Editing a helical minibinder against 5-hydroxyisourate hydrolase

The surface that the binder covered on 5-hydroxyisourate hydrolase, here from a bacterium of the Terrabacteria group, was made of strands and adjoining loops from near both ends of the chain. The binder was an 82-residue helical protein. All structures and outcomes were computed, with binding judged from models of the complex and never measured.

The target sequence was: MSLSTHVLDAALGRPAAGVAVALTAPDGTVREGVTDDDGRIGDLAPGALPGGTYRLRFDTGSYFSATGQAGFYPEVVVAVTVDADRPHTHVPLLLSPFSYSTYRGS

The starting binder sequence was: HHHHHDDDDEELIEMLRNFAKGARNLVRYFIKSGSYDEELIERLIKLITELEEKLSDGDADLEELLEIYQEMQEALLEIADN

Here is the predicted structure of the unmutated complex.
Amino acid sequence: MSLSTHVLDAALGRPAAGVAVALTAPDGTVREGVTDDDGRIGDLAPGALPGGTYRLRFDTGSYFSATGQAGFYPEVVVAVTVDADRPHTHVPLLLSPFSYSTYRGS
Amino acid sequence: HHHHHDDDDEELIEMLRNFAKGARNLVRYFIKSGSYDEELIERLIKLITELEEKLSDGDADLEELLEIYQEMQEALLEIADN
């Protein structure tokens, strides 16, 4: 397990379940997952990750539609630096209709 | 031309009220789930309480409110870090 995410819905005050996430590796390879009932994808990229720039794309527009929220973000894209020397990279997302925050986790 | 910064302030205040409500709901979720960092939860509750108090006061300046908001976001993200 080398990359994971955790999405919290700060407006409804619950984990954001059912958020589609696409991870694009530096070589263009795409892996996809959907957040579980706890708002997590525990292993979006199995195995050792080469170092470089990865992009996570969260389909927040579909999520907002499904939860009856009018949101500003049809998607959220976060570019992150993966260090090949780290055993795991965690990228959480705190999501609201008109604001989001992210943080490099452990 | 009738735009006024008080209207912008009120929209921000409403956003912060909704955020505090959502944060309280997240606290309830974390406690029910049984897997959480108690120190982080206690810090988050203190921040939520402070924000709610200042929002009901009507006195707090926006810089104070936004500082608490940022600290709450950091605490929530830290909890989401597993």
């Amino acid at each position: 397990m080398s990359l994971s995410t955790h999405v919290l819905d700060a407006a409804l005050g619950r984990p954001a379940a059912g958020v589609a996430v696409a991870l694009t590796a530096p070589d263009g390879t795409v892996r996809e997952g959907v957040t579980d009932d706890d708002g997590r994808i525990g292993d979006l990229a199995p195995g050792a990750l080469p170092g470089g720039t990865y992009r996570l794309r969260f389909d927040t527009g579909s999520y907002f539609s499904a939860t009856g929220q009018a949101g500003f973000y049809p998607e959220v894209v976060v570019a992150v630096t993966v260090d090949a020397d780290r055993p795991h990279t965690h990228v959480p997302l705190l999501l609201s209709p008109f604001s989001y925050s992210t943080y490099r986790g452990s | 031309h009738h735009h006024h910064h008080d209207d912008d302030d009120e929209e921000l205040i409403e956003m912060l009220r909704n955020f505090a409500k959502g944060a309280r709901n997240l606290v309830r979720y974390f406690i029910k789930s049984g897997s959480y960092d108690e120190e982080l939860i206690e810090r988050l509750i203190k921040l939520i309480t402070e924000l709610e108090e200042k929002l009901s006061d009507g006195d707090a300046d926006l810089e104070e409110l936004l500082e608490i908001y940022q600290e709450m976001q950091e605490a929530l993200l830290e909890i989401a870090d597993n």

Each variant was made from the best design so far, the incumbent, and compared with it. Edited residues belong to the binder. The starting design could not be placed on the target with confidence, so its residues had no known contacts.

The first variant combined Phe19Gln and Leu26Phe in helix 1. Its predicted effect was to reduce binding. It made one hydrophobic position polar and enlarged another, but without a reliable placement neither edit could be blamed.

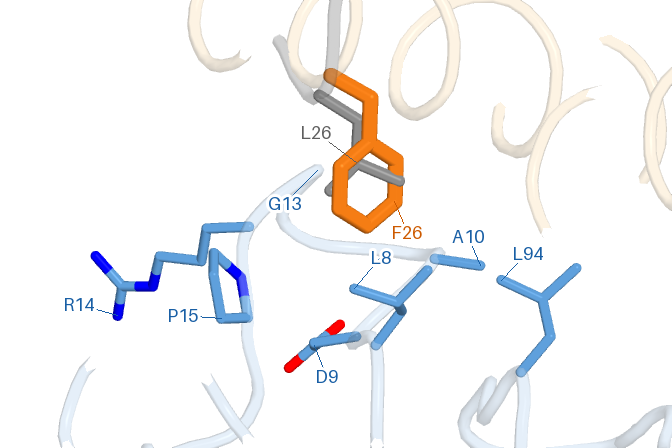
Leu26Phe near target Leu8, Gly13, Arg14 and Leu94, with the old side chain gray, the new one orange and target residues blue. In every panel, a dashed line is a polar contact in that particular model; the discussion ignores those that don't recur across predictions.

Leu77His put a polar ring in place of an aliphatic side chain in helix 3. In the modelled complex, this variant bound about as favorably as the incumbent. Its position on the target remained uncertain.

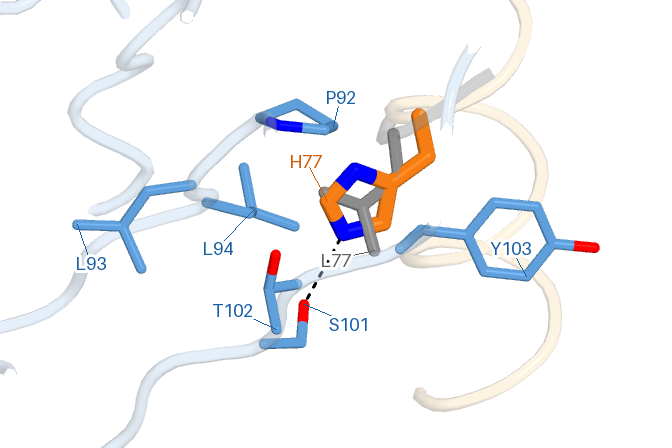
Leu77His with target Pro92, Leu94 and Tyr103.

Phe30Ser removed an aromatic ring from helix 1, while Asn82Glu added an acidic side chain at the C-terminus. The pair was predicted to bind about the same, again with no dependable contacts to interpret.

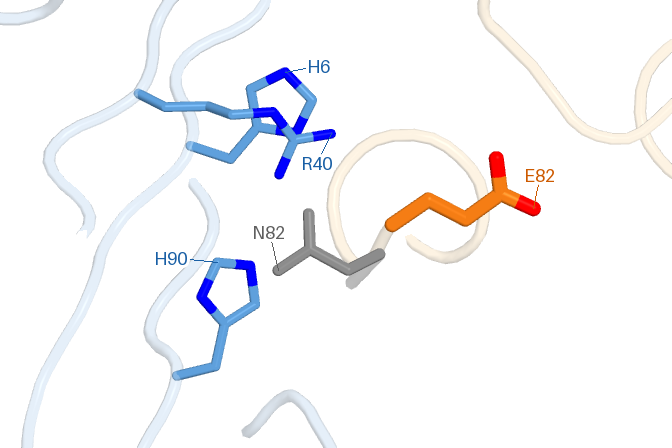
Asn82Glu with target His6, Arg40 and His90.

Asn25Tyr in helix 1 was paired with Leu76Arg in helix 3. Together they reduced predicted binding. Either the added bulk or the new charge might have been responsible, as the complex was still poorly defined.

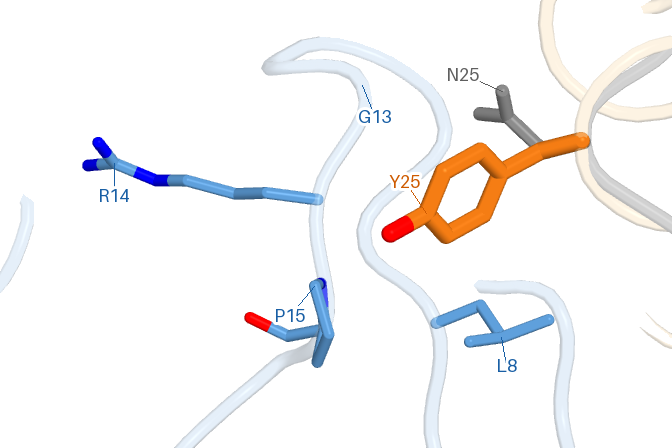
Asn25Tyr with target Leu8, Gly13, Arg14 and Pro15, the old binder laid onto the new pose.

Leu76Lys and Asn82Asp introduced opposite charges. This variant bound less favorably than the incumbent in the models and found no clear placement. It shared a positive charge at position 76 with the preceding variant, suggesting that charge was unwelcome there, although neither tested it alone.

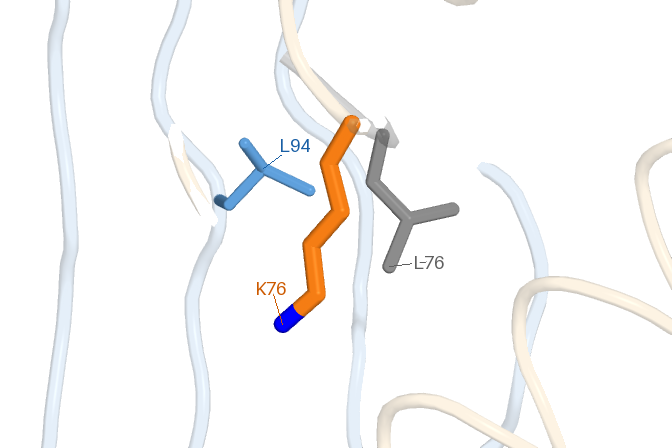
Leu76Lys with target Leu94.

Gly22Ile added a branched side chain to helix 1, and Asn82Ala trimmed the terminal residue. The prediction was for worse binding, and no trustworthy contacts emerged to explain it.

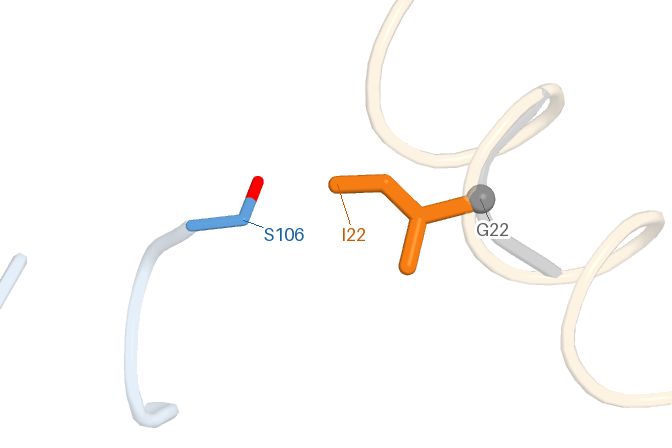
Gly22Ile with target Ser106, the old binder laid onto the new pose.

Leu77Phe kept that position hydrophobic but made it aromatic. It did essentially nothing to computed binding. As with histidine, a tie between two uncertain complexes said little about what the position needed.

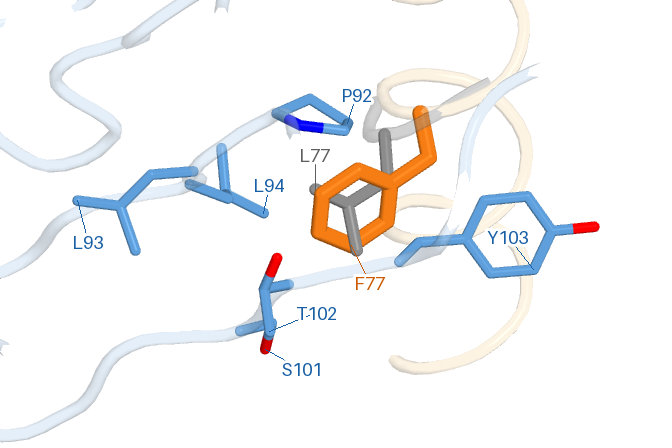
Leu77Phe with target Pro92, Leu94 and Tyr103.

Leu26Gln and Leu77Ile made one leucine polar and moved the branch point of another. The modelled variant bound less favorably than the incumbent. Its placement was unresolved, and the two effects could not be separated.

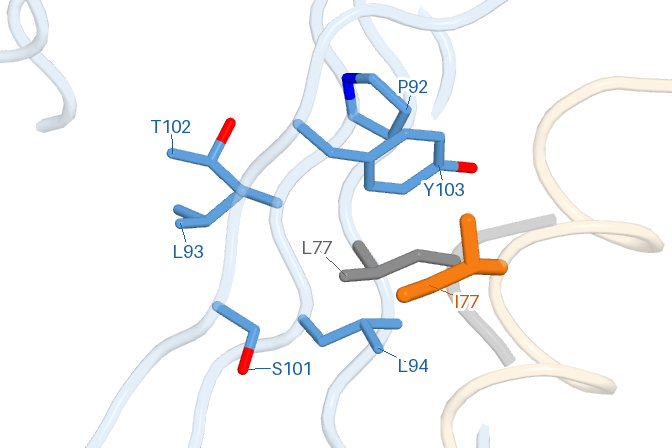
Leu77Ile with target Pro92, Leu94 and Tyr103.

Tyr29Leu removed both a ring and a hydroxyl from helix 1. Relative to the incumbent, it was expected to bind worse. Some feature of tyrosine apparently mattered, though the uncertain complex could not show which.

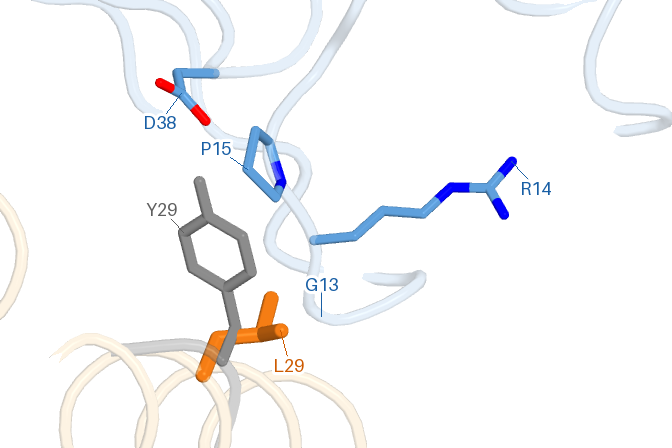
Tyr29Leu with target Gly13, Arg14, Pro15 and Asp38.

Leu76Ile changed the shape of a helix 3 side chain without changing its size. It improved predicted binding and became the incumbent. The binder now had a well-defined position, with Ile76 against the target's Leu94. Branching closer to the backbone may have given a snugger fit to that hydrophobic strand residue.

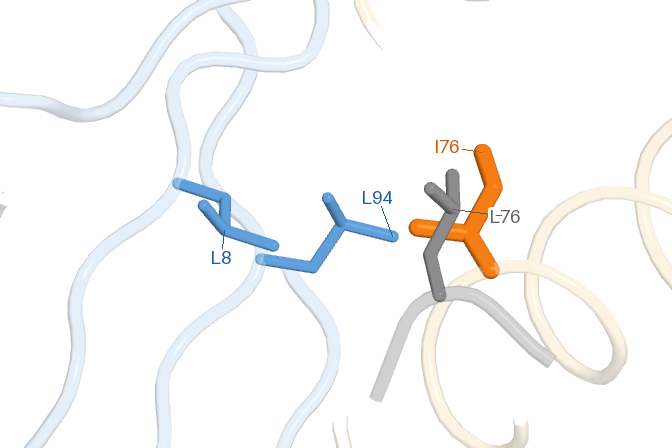
Leu76Ile with target Leu8 and Leu94.

Asn18Thr altered a helix 1 residue that only grazed the target's Ala11. In the modelled complex, the variant bound more favorably, and it was carried forward. Thr18 rested firmly on Ala11, probably because its methyl group suited this small nonpolar loop residue better than an amide did.

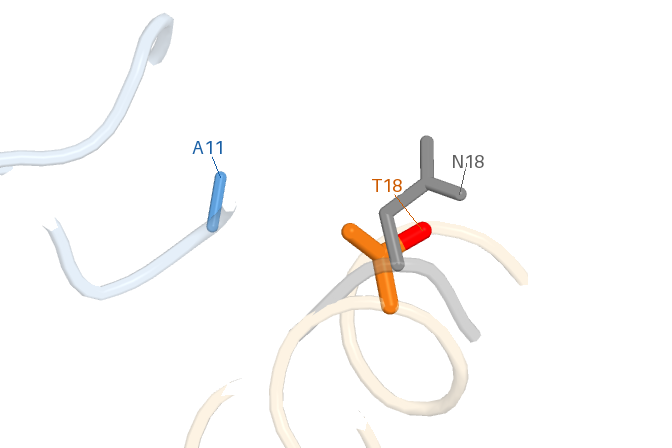
Asn18Thr with target Ala11.

Ile76Val shortened the side chain lying against the target's Leu94. It was predicted to bind about the same, and isoleucine stayed. Valine kept the contact, suggesting that the early branch common to both residues mattered more than the extra carbon.

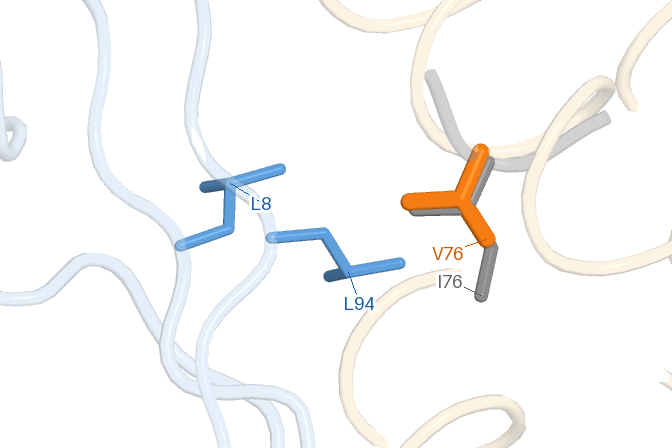
Ile76Val with target Leu8 and Leu94.

Leu26Ala cut back a helix 1 side chain that lay against the target's Leu8, Gly13 and Arg14. It greatly reduced predicted binding. The binder could no longer be placed reliably, which suggested that leucine anchored the helix by filling a space that a methyl group could not.

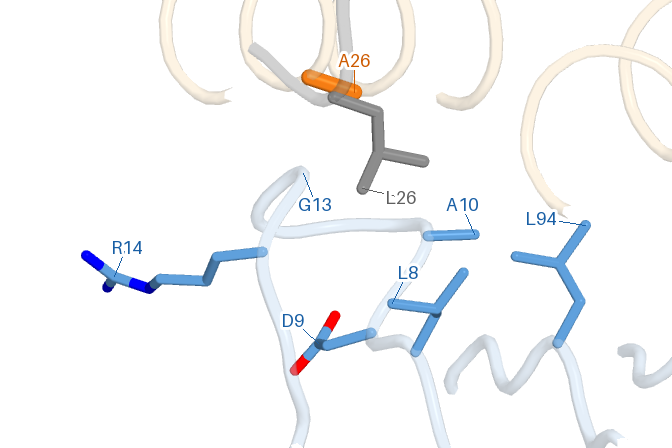
Leu26Ala with target Leu8, Gly13 and Arg14.

Leu26Phe enlarged the same residue and came with Leu77Met. Leu77 had touched the target's Pro92, Leu94, Ser101, Thr102 and Tyr103, with a backbone hydrogen bond to Tyr103. In the models, this variant bound less favorably than the incumbent.

Phe26 kept leucine's partners, added target Asp9, Ala10 and Leu94, and formed a backbone hydrogen bond with Gly13. The backbone of binder Ala80 also bonded to target Arg40. However, Met77 lost Pro92 and Thr102, while binder Phe30, Ile76 and Asp81 came away from target Leu8, Leu94 and Gly105, respectively. The ring may have displaced its neighbors, or methionine may have fitted less well. Either way, more contact at one residue did not make a better interface.

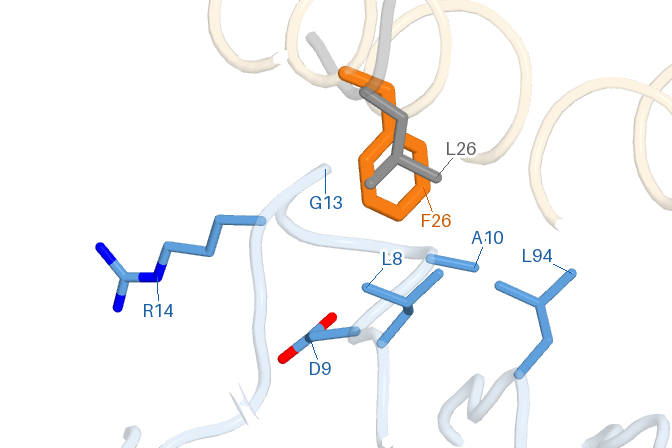
Leu26Phe with target Leu8, Asp9, Ala10, Gly13, Arg14 and Leu94.

Met15Arg changed a helix 1 residue with no consistent target contact. The variant was expected to bind better and became the incumbent. Arg15 lay against the target's Phe98, a loop residue whose aromatic face could plausibly attract the flat, positively charged guanidinium group.

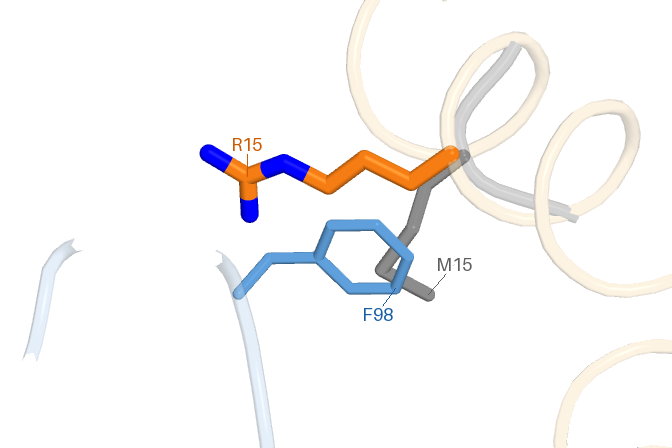
Met15Arg with target Phe98.

Tyr29Trp was combined with Tyr69Ile. Tyr29 had rested on the target's Pro15 and Asp38 and hydrogen-bonded to Asp38, while Tyr69 in helix 3 had hydrogen-bonded to Ser99. The edits sharply reduced computed binding. Trp29 retained only Pro15, and Ile69 made no lasting contact. Losing the bond to Asp38 was a plausible cause, consistent with the earlier Tyr29Leu result, but position 69 could also have contributed.

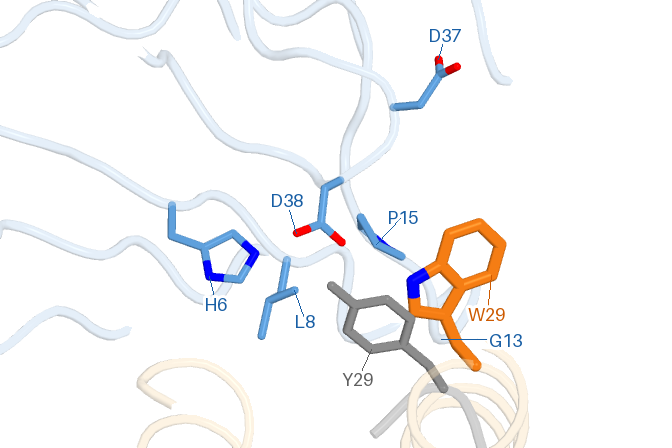
Tyr29Trp with target His6, Pro15 and Asp38.

Gln73Glu put a charge on a helix 3 residue that touched the target's Leu94 and hydrogen-bonded to Ser101. The modelled variant bound about as favorably as the incumbent, which was retained. Glu73 preserved both interactions, presumably because it had the same reach and could still accept a hydrogen bond.

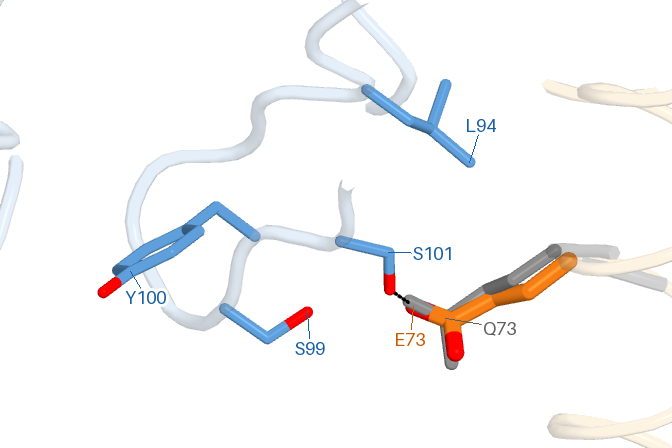
Gln73Glu with target Leu94 and Ser101.

Glu74Leu and Glu78Met replaced helix 3 glutamates that had no persistent target contact. The pair was predicted to bind better and was kept. Both new side chains, a helical turn apart, settled against the target's Tyr103, probably giving its ring a more suitable nonpolar cover. The backbones of binder Ala80 and Asn82 also gained hydrogen bonds to target His90 and Arg40, respectively. Neither edit could be credited alone.

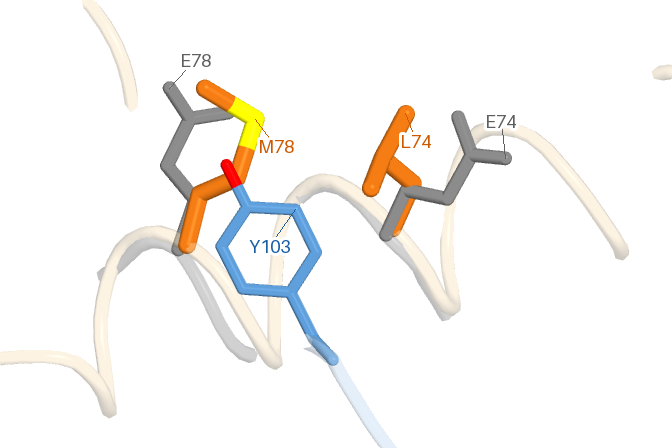
Glu74Leu and Glu78Met with target Tyr103.

Asn25Gly came with Tyr69Lys. Asn25 had touched the target's Gly13 and hydrogen-bonded to the backbone of Leu12, and Tyr69 had bonded to Ser99. The edits improved predicted binding, and this variant became the incumbent.

Gly25 merely brushed Gly13, as Lys69 did Ser99. Binder Gln73 lost its bond to target Ser101, and Asp81 lost its contacts with Gly105 and Ser106, while Tyr29 gained packing against target Leu8. These changes did not readily explain the improvement, although removing a side chain may have let helix 1 sit closer. The bond to Ser99 appeared dispensable, which pointed further toward position 29 in the Tyr29Trp and Tyr69Ile result.

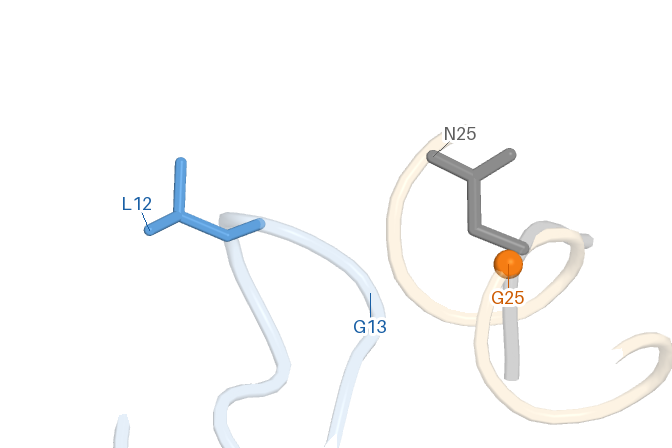
Asn25Gly with target Leu12 and Gly13.

That variant was the best overall. It carried Met15Arg, Asn18Thr, Asn25Gly, Tyr69Lys, Glu74Leu, Leu76Ile and Glu78Met, had a confidently modelled interface, and was predicted to bind far better than the start.

Its sequence was: HHHHHDDDDEELIERLRTFAKGARGLVRYFIKSGSYDEELIERLIKLITELEEKLSDGDADLEELLEIKQEMQLAILMIADN

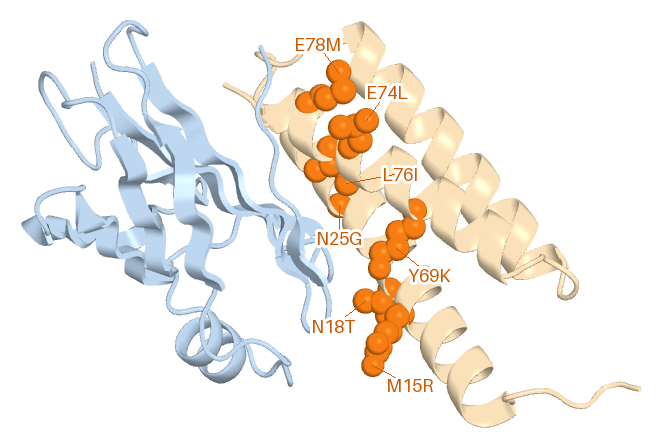
The whole final complex, with the target pale blue, the binder pale orange and side chains that differ from the start as orange spheres.

The predictions favored a binder that covered the target's nonpolar surface with two helices. On helix 1, they favored leucine at 26 against target Leu8, Gly13 and Arg14, and tyrosine at 29, lying on Leu8 and Pro15 and hydrogen-bonding to His6 and Asp38. Threonine at 18 suited target Ala11, and arginine at 15 suited Phe98. Binder Phe19 and Phe30 added packing on target Ala10 and Leu8, and Tyr36, in a loop, bonded to Arg40.

On helix 3, they favored isoleucine or valine at 76 against target Leu94, with glutamine or glutamate at 73 beside it. Binder Leu77 spanned the surface from target Pro92 to Tyr103, and hydrophobic residues at 74 and 78, tested together, covered Tyr103 further. Glycine at 25 and lysine at 69 were likewise favored only as a pair. The clearest things to avoid were shrinking Leu26 and replacing Tyr29. Evidence from paired edits also argued, less firmly, against an aromatic or polar residue at 26 and a positive charge at 76.